Researcher: What surface does the binder cover on this target, a micrococcal nuclease from Flavobacteriaceae?

Target: MRNLIFFLLAPMLVFAQIEGKVVKVKDGDTVVVLDQDKRTHTIRVADIDCPEYAQPYSKVAKKFTSDEIYFKEVMVISKGKDRYGRTIGFIRYGEGKDLSRELLKCGYAWHYKKYSKDKSLADIEVEAKERGLGLWQDTAPVPPWEWRRNH

Starting binder: QEEAAEEEVFQRFDPESRRRFGGDLAFFADFSPDQLEWLLREVEEHLEDIEQDDDDGDEEARDRRLRQVREMKLFFRYVLRRAEAQ

Predicted structure:
């Protein structure tokens, strides 16, 4: 009974955690994870938004995510599910990497300020923009949420 | 004899791939043929995406991705054939 308490060494407000292998990269911010119970989970990466399918840099973001995590073990910190049944979450991998941060650092995603007030993500986005990385090479890049409204 | 041929294919994976797939073989050993067919289809789709990518920026990186995914396809074909033999 007391041995279950060391489980509390994780964050006290524990989000559901999914450990597994990435078996599909649908796009830069959406993957499928196969867990140890042989269940698949469609993961939408929290707090960011990658370019949409027909949008510039969509393929580059997808390739980056594939190179980083395809068929590798990841830890998903779930924030819940969206209306489509996807798990909204953070993807941790390697030695301390977070996929949302890596995508932002390279200019392959936008910080989705409608859903996130995380200043560190905002600062990473600003730095990528100031350095002209990835999608920030364009003089007037269109955010994916604006793209979706007009396409 | 077919099992020996499939073991030979798996043994031809480069050392990096064999290290990556060693534990995976045990994990996938009791997956159903339907699950393995789904996984194989997903790997084939991923391979097609890479093959259809006409980005000429980094051919060496593209070749590495192709090799890795092709080895993964061979891995799932091997595991599927073992599952179907049972």
């Amino acid at each position: 009974m007391r041995n279950l308490i060391f489980f509390l060494l994780a964050p006290m407000l524990v989000f559901a955690q999914i450990e597994g292998k990435v078996v599909k990269v649908k796009d830069g911010d959406t993957v499928v994870v196969l867990d140890q119970d042989k269940r698949t989970h469609t993961i939408r990466v929290a707090d960011i938004d990658c370019p949409e399918y027909a949008q510039p840099y969509s393929k580059v973001a997808k390739k980056f995510t594939s190179d980083e995590i395809y068929f590798k073990e990841v830890m998903v910190i779930s924030k819940g599910k969206d209306r489509y049944g996807r798990t909204i979450g953070f993807i941790r991998y390697g030695e301390g990497k977070d996929l949302s941060r890596e995508l932002l650092k390279c200019g392959y995603a936008w910080h989705y300020k409608k859903y996130s007030k995380d200043k560190s993500l905002a600062d990473i986005e600003v730095e990528a923009k100031e350095r002209g990385l990835g999608l920030w090479q364009d003089t007037a890049p269109v955010p994916p949420w604006e793209w979706r409204r007009n396409h | 004899q077919e099992e020996a041929a499939e073991e030979e294919v798996f043994q031809r994976f480069d050392p990096e791939s064999r290290r990556r797939f060693g534990g995976d073989l045990a994990f996938f050993a009791d997956f159903s043929p339907d699950q393995l067919e789904w996984l194989l289809r997903e790997v084939e789709e991923h391979l097609e995406d890479i093959e259809q990518d006409d980005d000429d920026g980094d051919e060496e990186a593209r070749d590495r991705r192709l090799r890795q995914v092709r080895e993964m396809k061979l891995f799932f074909r091997y595991v599927l054939r073992r599952a179907e033999a049972q």

Modeller: It covers several strands and a neighbouring helix, where lysines surround a hydrophobic patch of the target's Val23, Leu34, Tyr70 and Phe71. All structures and outcomes here are computed, with each substitution judged by the predicted interface and nothing measured.

Researcher: What does D30W do? The binder's loop residue Asp30 makes a salt bridge and a backbone hydrogen bond with target Lys38.

Modeller: Predicted affinity falls sharply, and the mutant has no reliable placement. Tryptophan removes the charge pairing and may be too bulky for this loop.

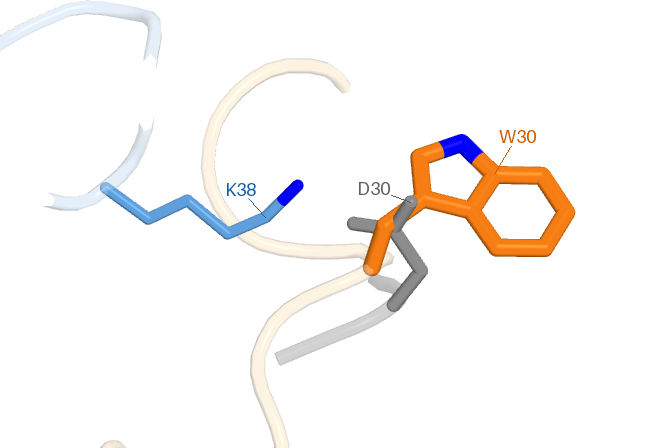
D30W beside target Lys38, with the old side chain gray, the new one orange and target residues blue. Throughout, dashed lines are the polar contacts of just the one model drawn; the discussion ignores those that don't recur across predictions.

Researcher: And F27Y+F31Y+V69P+F76L? Binder Phe27 rests on target Gln36, Phe31 on Leu34 and Lys38, and Phe76 on Phe71, while Val69 grazes Tyr70.

Modeller: It comes out behind the start in the prediction. Tyr27 meets target Lys21 and hydrogen-bonds to the Leu34 backbone, and Tyr31 keeps its partners, but Leu76 hardly reaches Phe71 and Pro69 loses touch. Proline may distort helix 4, though no substitution is isolated.

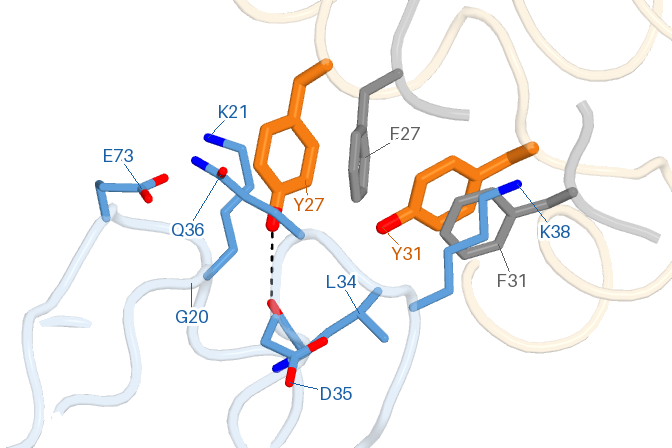
F27Y and F31Y near target Lys21, Leu34, Gln36 and Lys38.

Researcher: What about D53E+F75R? The binder's loop Asp53 pairs with target Lys63, and Phe75 in helix 4 has no lasting target contact.

Modeller: Predicted affinity is lower. Glu53 lies against Lys63 without the salt bridge, Arg75 makes no stable contact, and binder Phe21 leaves target Phe71. Either substitution could be responsible.

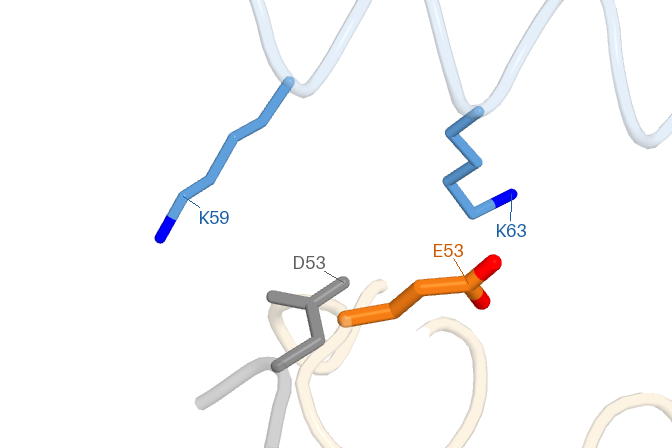
D53E with target Lys59 and Lys63.

Researcher: E45P+D55T replaces binder acids that bridge to target Lys24 and Lys63, respectively. How does it fare?

Modeller: It scores far below the start, with no dependable binding geometry. Both charges are gone, and proline probably disrupts helix 3.

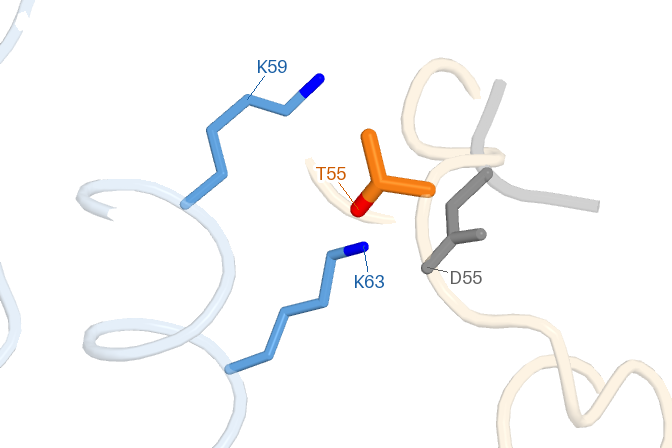
D55T, laid onto the earlier design's pose, near target Lys59 and Lys63.

Researcher: And F31Y+E60A? Binder Phe31 lies on target Leu34 and Lys38, while Glu60 in helix 4 stays off the target.

Modeller: Predicted affinity rises, so this becomes the working design. Tyr31 keeps both partners and Ala60 finds none, while binder Phe21 loses target Phe71 and Phe28 loses Leu34. The contacts don't explain the gain.

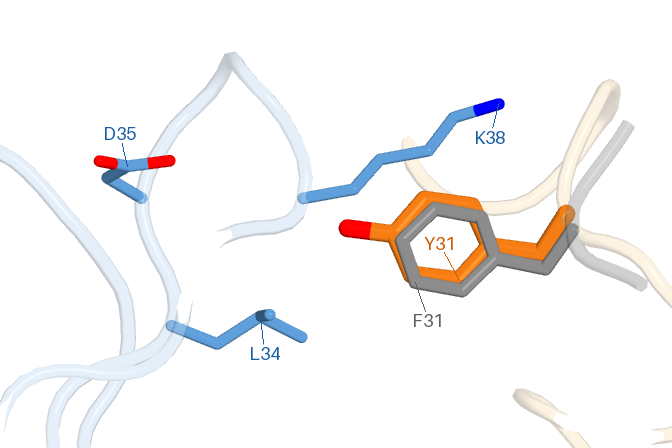
F31Y with target Leu34, Asp35 and Lys38.

Researcher: What of F28W+L39F+E42M+D56P? Binder Phe28 touches target Phe71, Leu39 touches Val23 and Leu34, Glu42 pairs with Lys24, and Asp56 brushes Lys63.

Modeller: It comes out far behind in the prediction and cannot be placed with confidence. Larger rings may crowd the hydrophobic patch, but the lost salt bridge or the proline could also matter.

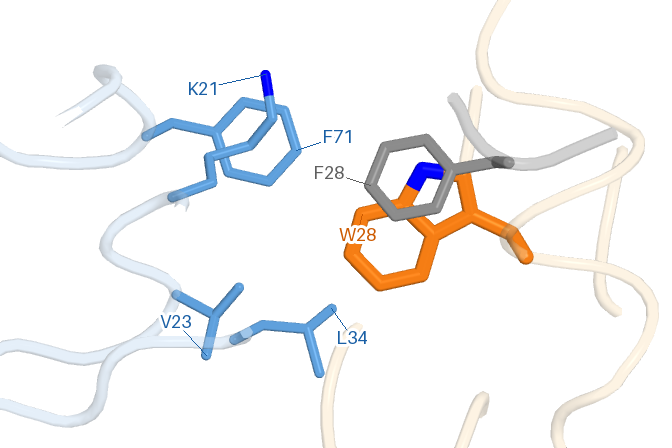
F28W among target Lys21, Val23, Leu34 and Phe71.

Researcher: What does F75R do alone, given that binder Phe75 has no regular target partner?

Modeller: Predicted affinity is much lower. Arg75 has no partner either, so the contacts offer no explanation. The phenylalanine may support the binder's own packing.

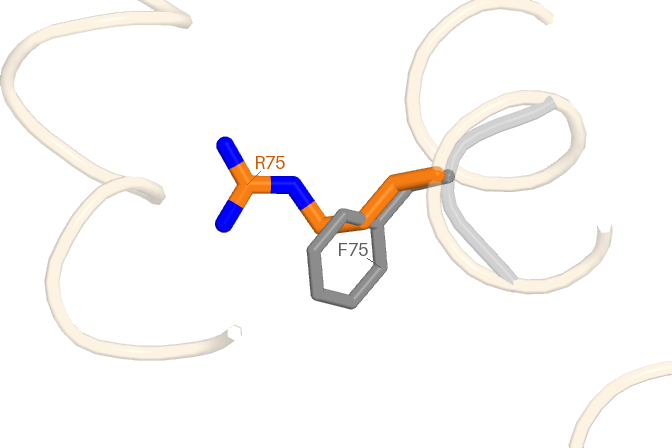
F75R, with no target residue close enough to draw.

Researcher: And A61E+F75R? Both positions are in the binder's helix 4, and neither holds the target.

Modeller: This scores far below the working design, and its position on the target is uncertain. F75R alone could account for that, so Glu61 is hard to judge.

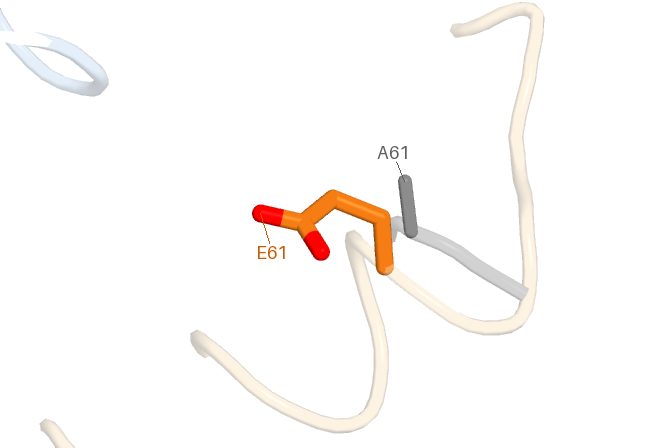
A61E, with no target residue near enough to show.

Researcher: How about R20M+D24K+H46M+F76V? Binder Arg20 and Phe76 contact target Phe71, Asp24 pairs with Lys21, and His46 lies on Tyr70.

Modeller: Predicted affinity falls steeply, with no trustworthy pose. Binder Lys24 would plausibly repel target Lys21, and valine offers less surface to Phe71, but their effects can't be separated from the others.

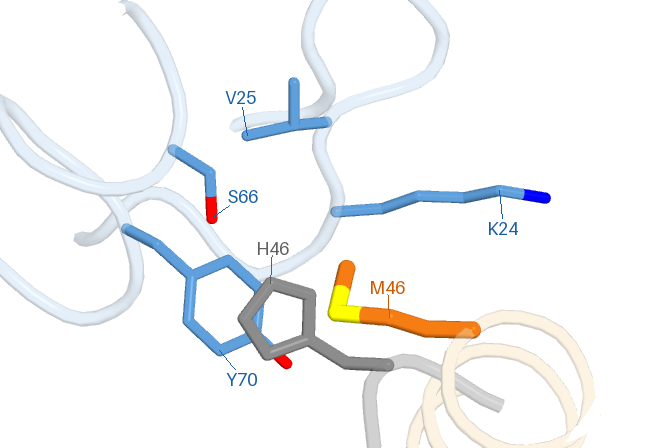
H46M near target Lys24, Val25, Ser66 and Tyr70.

Researcher: And F28H+E42P? Binder Phe28 sits against target Phe71, and Glu42 both touches and charge-pairs with Lys24.

Modeller: The mutant comes out far behind in the prediction, without a convincing placement. Histidine is more polar than this patch probably suits, and proline may kink helix 3.

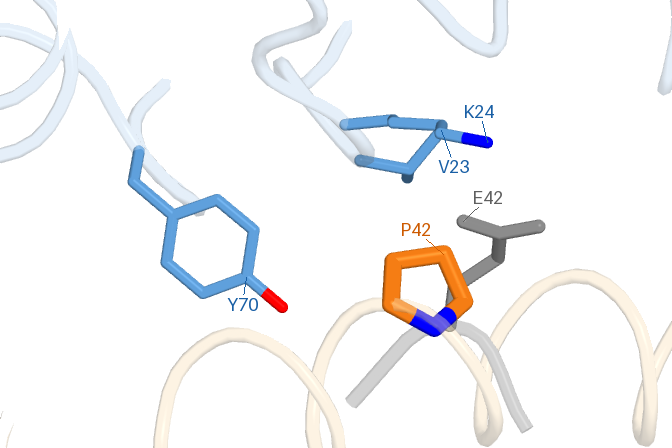
E42P with target Val23, Lys24 and Tyr70.

Researcher: What happens with R20I+Q35A? Binder Arg20 leans on target Phe71, and Gln35 in helix 3 just reaches Lys38.

Modeller: Predicted affinity is far lower. Neither new residue holds the target, although binder Phe21 regains Phe71 and Phe27 meets Gln36. The shorter side chains may lack the reach these edge positions need.

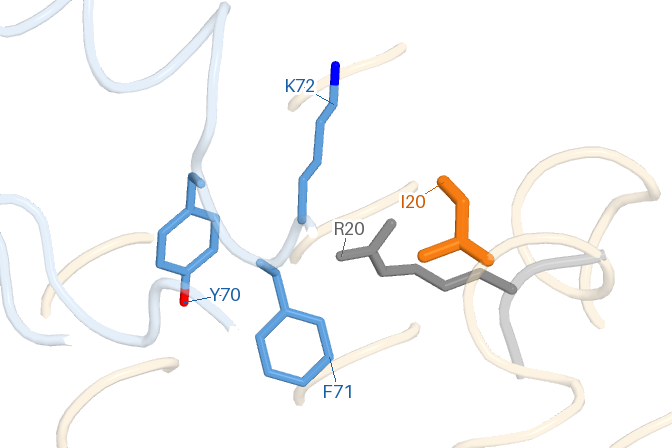
R20I near target Tyr70, Phe71 and Lys72.

Researcher: And G23N+Q35E+Q68R+M72L? Binder Gly23 and Gln68 have no consistent contact, Gln35 skims target Lys38, and Met72 covers Tyr70 and Phe71.

Modeller: It scores above the working design and replaces it. Glu35 forms a salt bridge with target Lys38, while Asp30 loses its own. Arg68 hydrogen-bonds to the Tyr70 backbone, Leu72 keeps both aromatic partners, and Asn23 stays clear. The new polar contacts may help, though the credit belongs to the set.

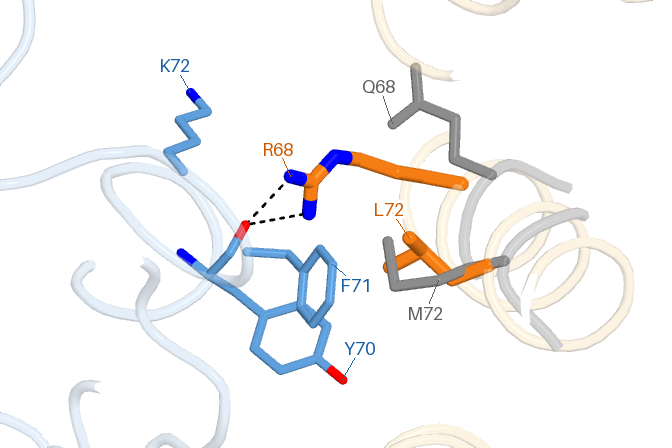
M72L and Q68R with target Tyr70, Phe71 and Lys72.

Researcher: What does F75R do in this background, where binder Phe75 still has no firm target contact?

Modeller: Predicted affinity falls. Arg75 now touches target Phe71 but sits near the like-charged Lys21, and binder Arg68 loses its hydrogen bond. Repulsion may contribute here, but disturbed packing within the binder would better fit the earlier losses too.

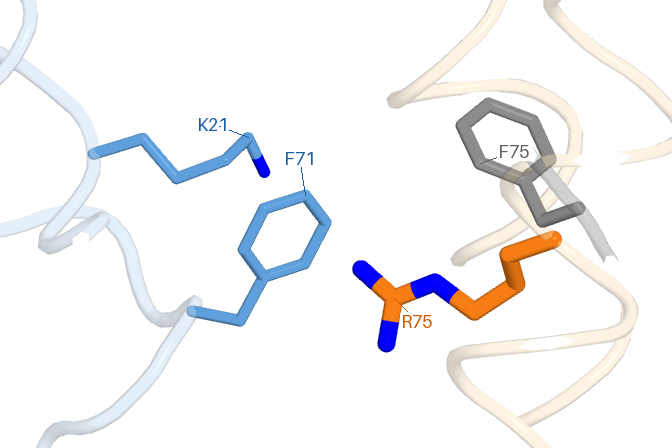
F75R with target Lys21 and Phe71.

Researcher: And F27D? Binder Phe27, in helix 2, currently rests against target Lys21.

Modeller: Predicted affinity is about unchanged, and Phe27 stays. Asp27 forms a salt bridge with Lys21 but also approaches the target's Glu73, so attraction and repulsion may cancel.

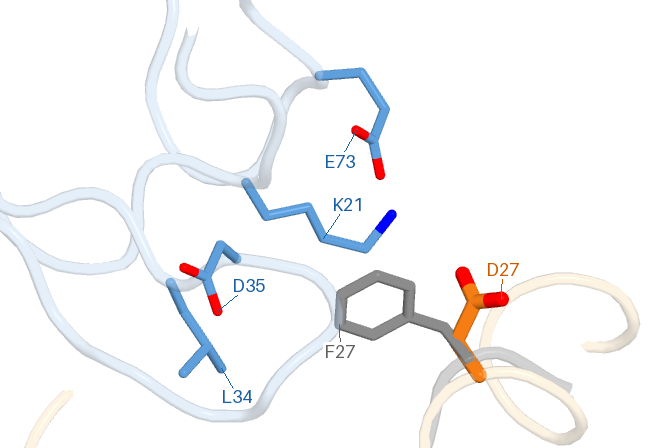
F27D among target Lys21, Leu34, Asp35 and Glu73.

Researcher: What about L39V? Binder Leu39, in helix 3, contacts target Val23 and Leu34.

Modeller: It comes out ahead in the prediction and is carried forward. Val39 touches target Phe71 instead, binder Asp24 also reaches Phe71, and Phe27 and Phe28 settle onto Leu34. The smaller side chain probably lets helix 2 fit closer.

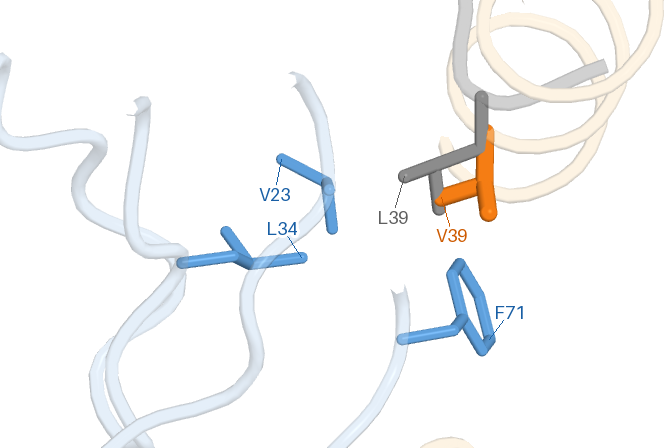
L39V with target Val23, Leu34 and Phe71.

Researcher: And E42Y+R68Q? Binder Glu42 pairs with target Lys24, and Arg68 bonds to the Tyr70 backbone.

Modeller: It scores about level with the working design, so neither is kept. Tyr42 spreads over target Val23, Lys24, Val32 and Thr40, while Gln68 only grazes Tyr70 and binder Val39 leaves Phe71. Broader packing may offset the lost polar bonds.

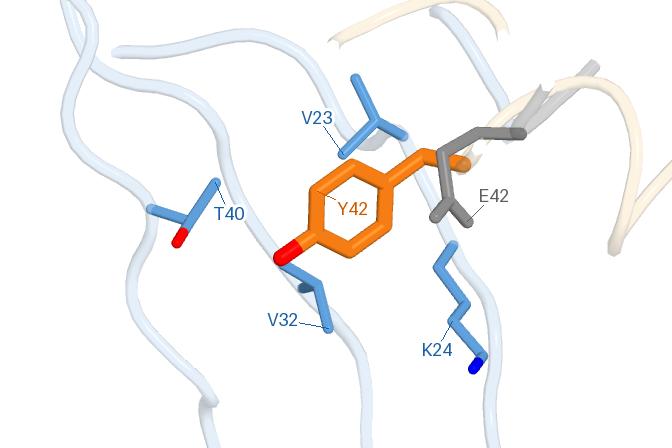
E42Y with target Val23, Lys24, Val32 and Thr40.

Researcher: Which design is best overall?

Modeller: The one carrying G23N+F31Y+Q35E+L39V+E60A+Q68R+M72L. Its predicted affinity is far higher than the start's, and its interface is confidently modelled.

Final binder: QEEAAEEEVFQRFDPESRRRFGNDLAFFADYSPDELEWVLREVEEHLEDIEQDDDDGDEAARDRRLRRVRELKLFFRYVLRRAEAQ

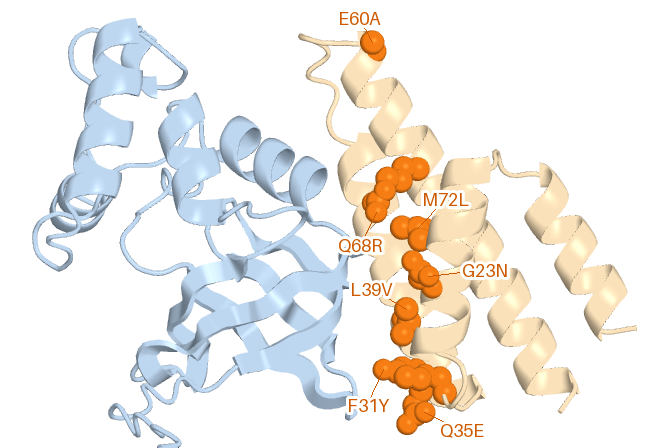
The final complex, with the target pale blue, the binder pale orange and side chains that differ from the start as orange spheres.

Researcher: So what does this target want from a binder?

Modeller: The predictions favor close-fitting hydrophobic side chains over its patch. Binder Phe28, Val39, Val43, Leu72 and Phe76 gather around target Phe71, Phe27 and Tyr31 cover Leu34, Trp38 covers Val23, and His46 and Arg68 hold Tyr70. Valine is preferred to leucine at 39, while 27 tolerates aspartate.

Around the rim, they favor acids facing the target's lysines: binder Asp24 at Lys21, Asp30 and Glu35 at Lys38, Glu42 and Glu45 at Lys24, Asp49 at Lys62, and Asp53 and Asp55 at Lys63. Binder Arg65 complements target Asp67.

They argue against tryptophan at binder position 30 and arginine at 75, even though Phe75 lies off the interface. Helix prolines, extra bulk over the patch and a lysine facing target Lys21 also look unfavorable, though each appears only alongside other substitutions.